# Binding the protein component of ribonuclease P

A phenylalanine stands out on one helix of the target, the ribonuclease P protein component. It belongs to a site that also holds two alanines, a tryptophan and a run of basic side chains.

Target sequence: MLAGAHRITAGDDYKLVVRRGVRIVGPHLVTYLRRNPEKAPARFGFIVAKSIGGAVRRNRVRRRLKAASFALLGSTRPGTDVVIRALPSSTDAPWSILHAELSDALEKFQRTSGPSGAGKNQATIRLDR

The starting design is an 86-residue minibinder: QFFFKSEKFFAADLVEKLVEAIEEIEENHKKPKEMIKKIVEFIKNNFGKKIIKKYFDFLLDLLEDMFEDDGDEFKKELIKLIKSLQ

Predicted starting complex, target first:
Amino acid sequence: MLAGAHRITAGDDYKLVVRRGVRIVGPHLVTYLRRNPEKAPARFGFIVAKSIGGAVRRNRVRRRLKAASFALLGSTRPGTDVVIRALPSSTDAPWSILHAELSDALEKFQRTSGPSGAGKNQATIRLDR
Amino acid sequence: QFFFKSEKFFAADLVEKLVEAIEEIEENHKKPKEMIKKIVEFIKNNFGKKIIKKYFDFLLDLLEDMFEDDGDEFKKELIKLIKSLQ
Repeated sequence: MLAGAHRITAGDDYKLVVRRGVRIVGPHLVTYLRRNPEKAPARFGFIVAKSIGGAVRRNRVRRRLKAASFALLGSTRPGTDVVIRALPSSTDAPWSILHAELSDALEKFQRTSGPSGAGKNQATIRLDR
Repeated sequence: QFFFKSEKFFAADLVEKLVEAIEEIEENHKKPKEMIKKIVEFIKNNFGKKIIKKYFDFLLDLLEDMFEDDGDEFKKELIKLIKSLQ
């Protein structure tokens, strides 16, 4: 399944990206990004906590983030692991806003990281405007 | 590549429309088989055969948590749609 190759499914992989990745904070999302130098395809994982809202609202946010990640797959370098944490404000944000915020996070990460994945670990970057 | 740019841009617009349609169907229908029919109809009316085949696994992944026990039925209907579009 092609979507499986682009999904982070293991808990340890999530933890590695969250703990060791670059953290980019926007108004609706916190995006954690880490280079995976083994030439793996780009992979996306999602964190939508129960504090966000009820099951229907959480599934809606998760589906929007899956769709946004798919739309950005072609502009995401291979060997990039991306974990996206939804903030409470994301439940009221239209897809286009979430898509743009994720796009900005990817652009900043890819601009500030070298081809070999020598970017800053655990750095925090805030998305402005 | 030039083609990747055009395909990426087109896919984003289509993905937005798909997500909006799915959310509307989910709000207005509670029976999984009825939702499957509506979503497959939307895909038929808005996607060409090549797009459906290319993004088949993405469509399954996008909706994996919506149909639970009826996920295999959605897959079967989507395959049936591809065959009918010759």

Its helices 1 and 3 present nonpolar side chains to the target's A67, F70 and W95, and acidic ones to R7, R62, R63, R64 and K66. Every structure here, and every gain, loss or tie, is computed rather than measured. Each design is compared with the reference, the best design so far. Mutated positions always belong to the binder.

## Design 1

The mutations are E to K at position 26 and D to E at position 61. E26 forms a salt bridge with the target's R63, while D61 pairs with R7 and hydrogen-bonds to the K66 backbone. The design is far inferior by the score, and its placement is uncertain. Lysine probably repels R63, and the longer acid may also fit poorly.

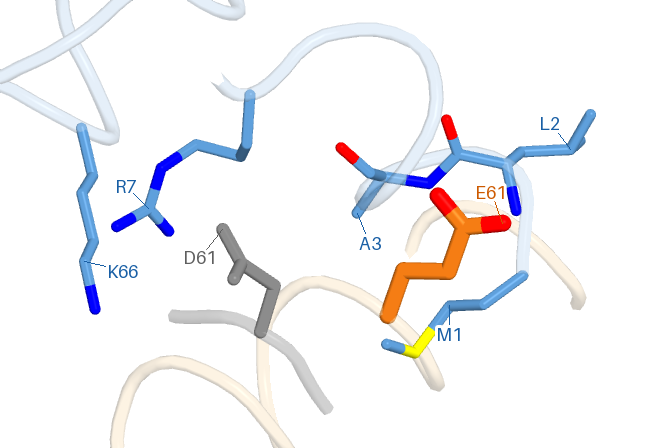
D to E at position 61, overlaid on the earlier pose near target R7 and K66, with the old side chain gray, the new orange and target residues blue. In every panel, a dashed line is a polar contact in that particular model; the description keeps to bonds found in a majority of the models.

## Design 2

Two loop residues without steady target contacts change: F to N at position 3 and E to S at position 7. Superior by the score, this design becomes the reference. Neither new residue engages the target, so contacts do not explain the gain.

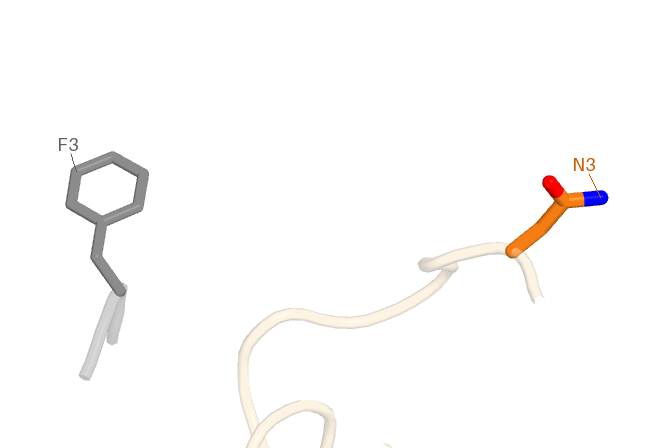
F to N at position 3, with the old binder overlaid on the new pose and no target residue in range.

## Design 3

This design combines E to K at position 16, I to Y at position 22, F to H at position 58 and E to K at position 64. The originals touch, respectively, the target's W95, R63, A67 with F70, and K66. The score rates it far inferior, and no reliable pose emerges. Reversed charge beside K66 and a more polar ring beside F70 are both plausible causes.

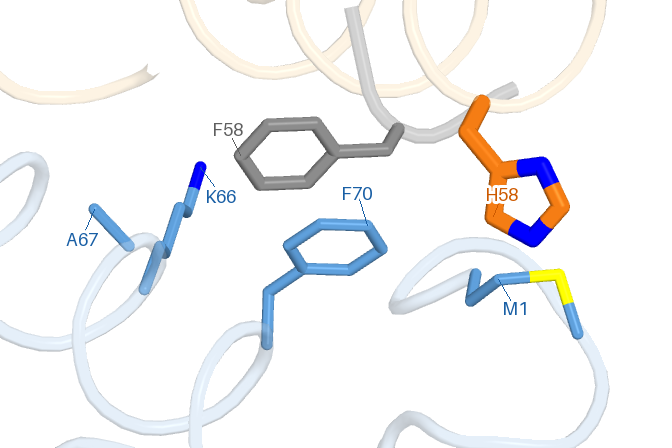
F to H at position 58, overlaid on the earlier pose near target K66, A67 and F70.

## Design 4

Helix 3 takes Y to Q at position 55 and D to F at position 57. Y55 rests against the target's F70, and D57 grazes M1 and A3. The result is inferior by a wide margin. Neither replacement holds a contact, and losing the ring against F70 likely contributes.

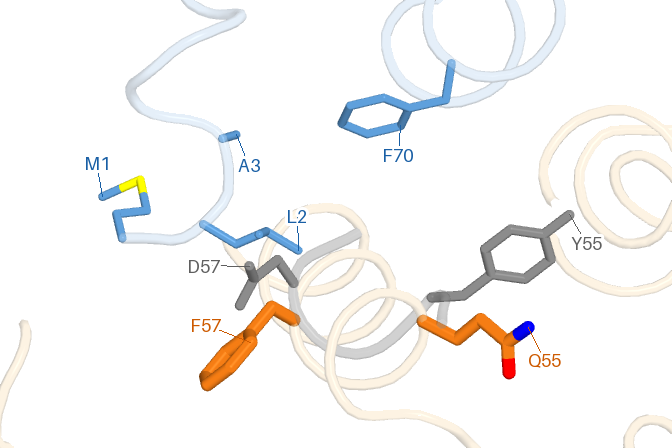
Y to Q at position 55 and D to F at position 57, with target M1, A3 and F70.

## Design 5

Here the mutations are E to P at position 27 and L to F at position 62. E27 has no steady partner, whereas L62 lies against the target's R63 and A67 and makes a backbone hydrogen bond to R63. By the score the pair is far inferior, with no dependable pose. Proline may distort helix 1, and phenylalanine may crowd the interface.

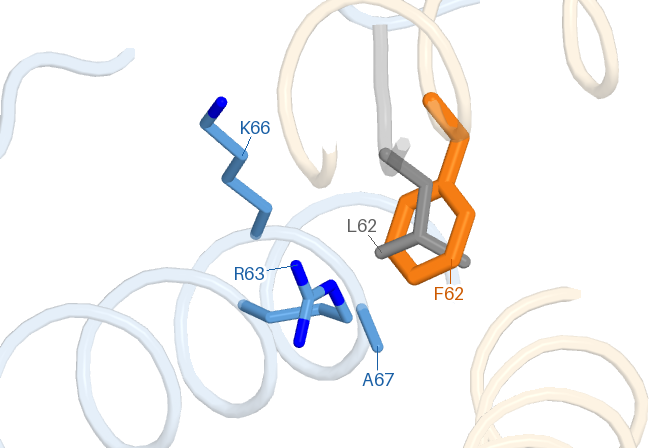
L to F at position 62, overlaid on the earlier pose near target R63, K66 and A67.

## Design 6

Helix 1 receives L to Q at position 14 and V to I at position 15. L14 makes no lasting target contact, while V15 meets A67, F70 and W95. The score is essentially unchanged, so the reference stays. I15 keeps those partners and adds A71, suggesting room for an extra methyl group. Q14 remains unengaged.

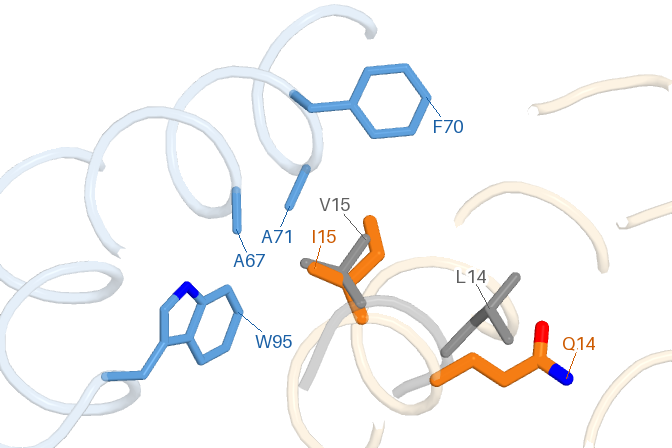
L to Q at position 14 and V to I at position 15, with target A67, F70, A71 and W95.

## Design 7

F to E at position 58 accompanies M to Q at position 66. F58 covers the target's A67 and F70, and M66 only brushes R63. This design proves far inferior and cannot be placed with confidence. Burying a carboxylate against a nonpolar patch is probably costly, though Q66 may share the blame.

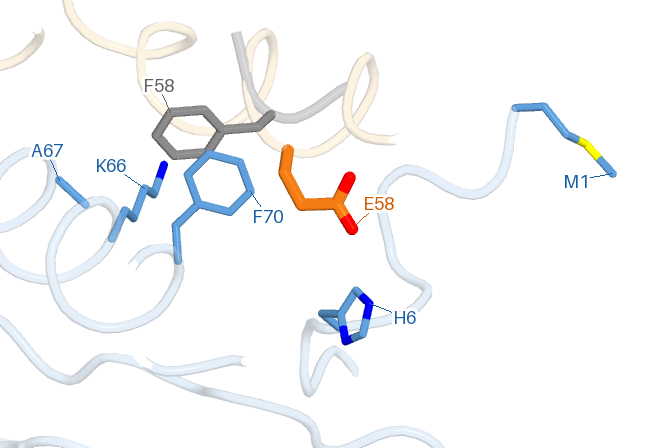
F to E at position 58, with target K66, A67 and F70.

## Design 8

Two acids are replaced: E to Q at position 27 and E to M at position 64. Only E64 has a steady partner, the target's K66. The score marks the design as far inferior. Neither new residue holds a contact, and the binder shifts. D61 gains the target's M1, but I22 loses R63, V15 loses F70 and F58 loses A67. The K66 salt bridge may help keep the helices aligned.

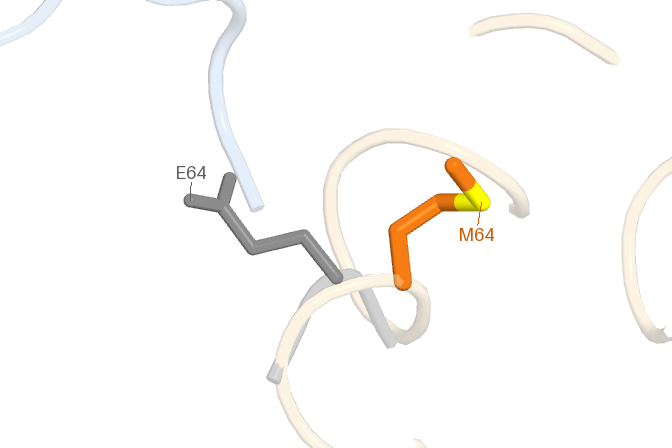
E to M at position 64, with the old binder overlaid on the new pose and no target residue in range.

## Design 9

The mutations are E to Q at position 23 and F to L at position 58. E23 touches the target's R60 and pairs with R64, while F58 meets A67 and F70. The outcome is far inferior, with the pose unresolved. Both changes look conservative, yet one removes a charge and the other an aromatic face, and either could matter.

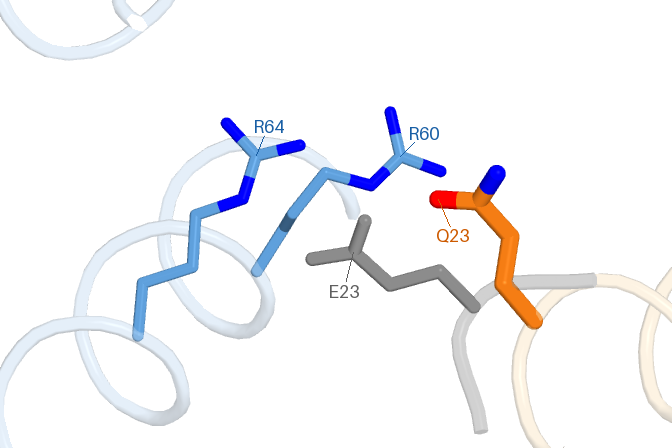
E to Q at position 23, overlaid on the earlier pose near target R60 and R64.

## Design 10

A to E at position 12 joins E to W at position 23, Y to L at position 55 and F to L at position 58. A12 skims the target's A71 and W95, E23 engages R60 and R64, and both rings touch F70. Far inferior by the score, the design has no trustworthy pose. Removing two rings and a salt bridge together may be too much.

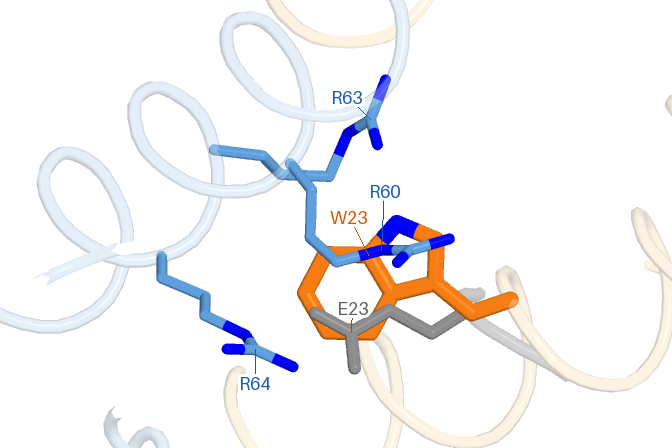
E to W at position 23, overlaid on the earlier pose near target R60, R63 and R64.

## Design 11

This design pairs E to A at position 27, which lacks a steady partner, with E to L at position 64, which bridges to the target's K66. It is inferior by the score. Neither replacement engages the target, and the pose moves. D61 gains M1, while V15, I22 and E23 lose their packing against F70, R63 and R60, respectively. The echo of design 8 points to the K66 bridge, although position 27 changes both times.

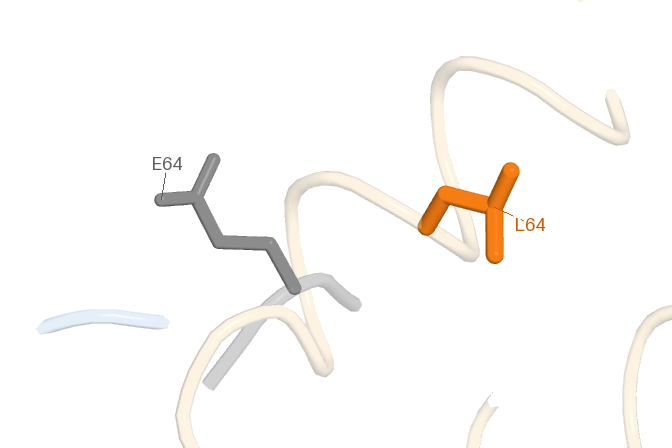
E to L at position 64, with the old binder overlaid on the new pose and no target residue in range.

## Design 12

The mutations are K to G at position 5, in a loop, and E to D at position 27, in helix 1. Neither original holds a target contact. The score finds this design superior, making it the reference. D27 forms a salt bridge with the target's R60, as does the neighboring E26, while G5 stays unengaged. The shorter acid may position its charge better, but its effect is not isolated.

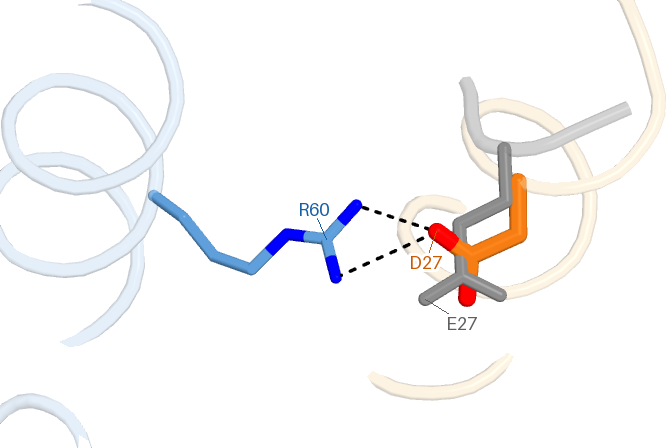
E to D at position 27, with target R60.

## Design 13

L to Q at position 14, which has no steady contact, comes with E to D at position 23, beside the target's R60 and R64. The design is about level with the reference, which is retained. Q14 finds no partner, but D23 pairs with R60, R63 and R64. More salt bridges evidently need not raise the score.

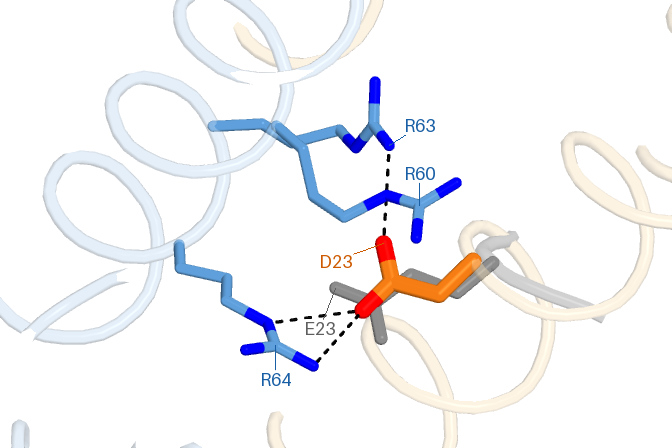
E to D at position 23, with target R60, R63 and R64.

## Design 14

The mutations are F to Y at position 10, V to I at position 15, E to D at position 23 and K to F at position 54. F10 and K54 lack steady contacts. V15 now touches the target's A67, F70, A71 and W95, and E23 engages R60 and R64.

The combination is superior by the score and becomes the reference. Y10 settles against F70, A71, L73 and G74, and F54 also reaches F70. I15 keeps valine's partners, and D23 bridges three arginines. Since I15 and D23 each appeared in a tied design, the new aromatic contacts are the likelier explanation, though neither is tested alone.

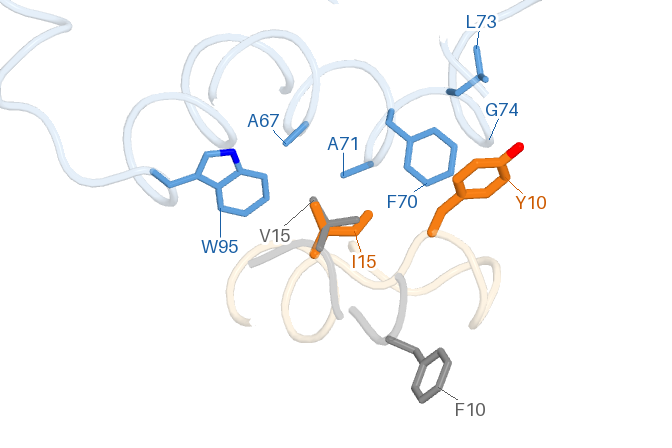
F to Y at position 10 and V to I at position 15, with target A67, F70, A71, L73, G74 and W95.

## Design 15

I to S at position 52, in helix 3, comes with K to Y at position 75, in helix 4. Neither original steadily touches the target. The design ranks as far inferior, and its pose is unreliable. Interface contacts offer no explanation, but serine might weaken the binder's own core.

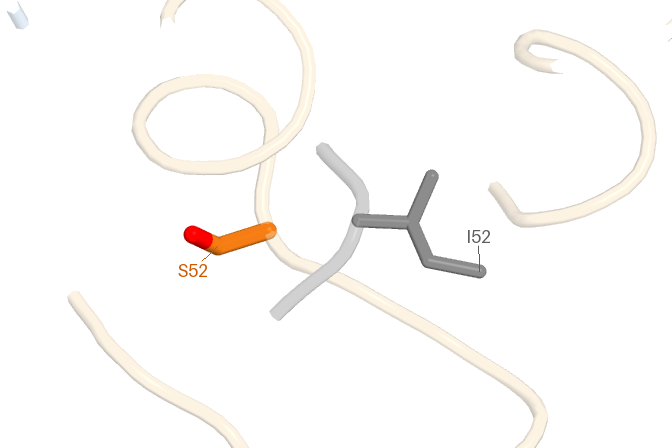
I to S at position 52, overlaid on the earlier pose with no target residue in range.

## Design 16

D to E at position 27 alters a partner of the target's R60, and Y to M at position 55 alters a partner of F70. By the score, this is far inferior. E27 only grazes R60. M55 still touches F70, but Y10 loses F70, L73 and G74. The ring of Y55 may help seat that loop, and the lost salt bridge may also count.

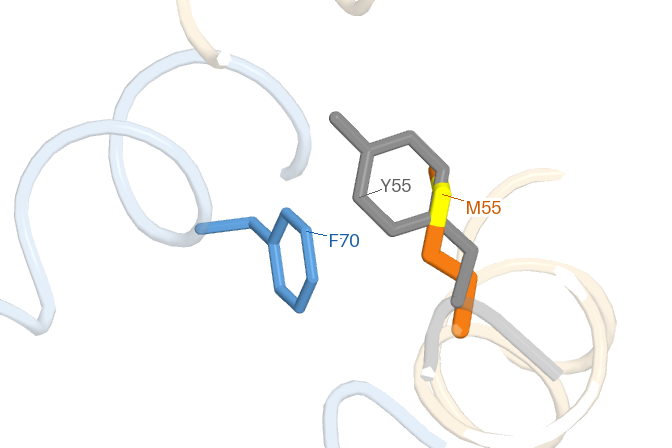
Y to M at position 55, with target F70.

## Design 17

Y to M at position 55, against the target's F70, is paired with K to Y at position 75, which has no steady contact. The design is far inferior, with no credible pose. With D27 intact, suspicion of M55 grows, but Y75 also appears in design 15.

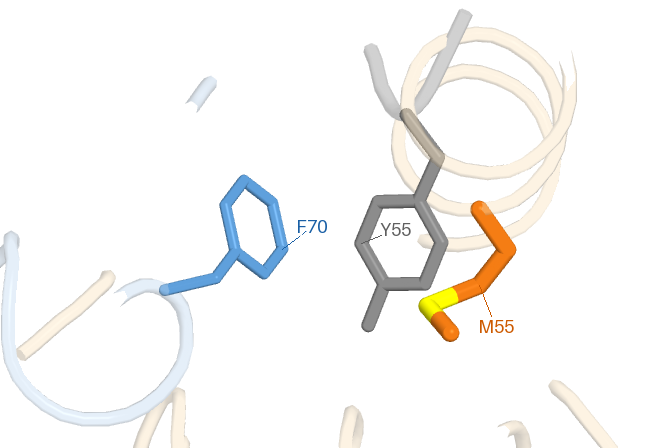
Y to M at position 55, overlaid on the earlier pose near target F70.

## Design 18

The mutations are F to Y at position 4, F to L at position 9, L to F at position 62 and D to S at position 65. F4 has no steady partner, F9 brushes the target's F70, L62 lies against R63, K66 and A67, and D65 skims N59 and R62. The score is far inferior and the placement doubtful. As in design 5, phenylalanine may be too bulky at position 62, though the other mutations could contribute.

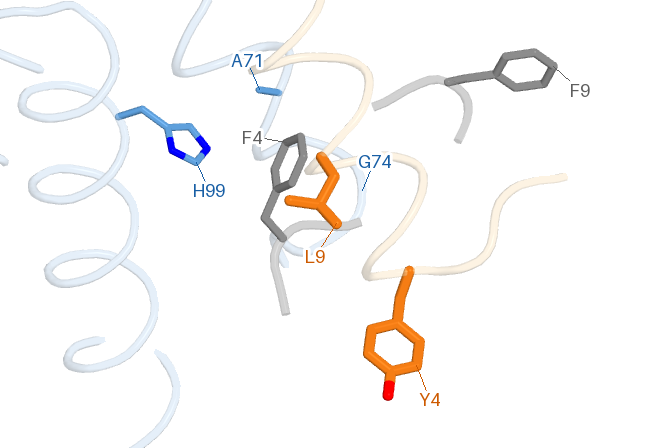
F to Y at position 4 and F to L at position 9, overlaid on the earlier pose near target A71, G74 and H99.

## What the target favors

Design 14 is the best overall, far superior to the start by the score and with a confidently predicted interface. It carries N3, G5, S7, Y10, I15, D23, D27 and F54.

Final sequence: QFNFGSSKFYAADLIEKLVEAIDEIEDNHKKPKEMIKKIVEFIKNNFGKKIIKFYFDFLLDLLEDMFEDDGDEFKKELIKLIKSLQ

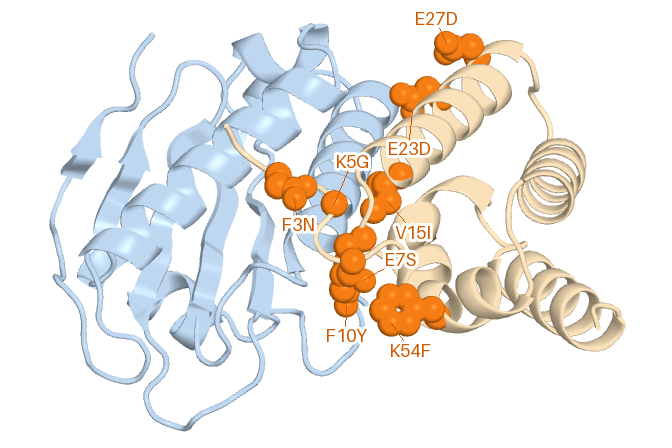
The whole final complex, with the target pale blue, the binder pale orange and side chains that differ from the start as orange spheres.

The predictions favor aromatic rings around the target's F70, supplied by binder positions 10, 54, 55 and 58. Valine or isoleucine at position 15 suits the patch formed by A67, F70, A71 and W95, with the binder's V19 and E16 also against W95. The binder's I22 and L62 provide aliphatic contact with R63.

On the basic side, the predictions favor acids. Binder positions 23, 26 and 27 face R60, R63 and R64, with aspartate apparently preferable at 27 and either acid tolerated at 23. The binder's D61 serves R7 and K66, and its E64 also pairs with K66.

The predictions argue against neutralizing or reversing the charges at positions 23, 26 and 64, replacing the rings at 55 or 58, or enlarging L62. Changes away from the interface, as at positions 52 and 75, also deserve caution. Each warning rests on mutations made in combination, so the recurring patterns are firmer than the verdict on any single residue.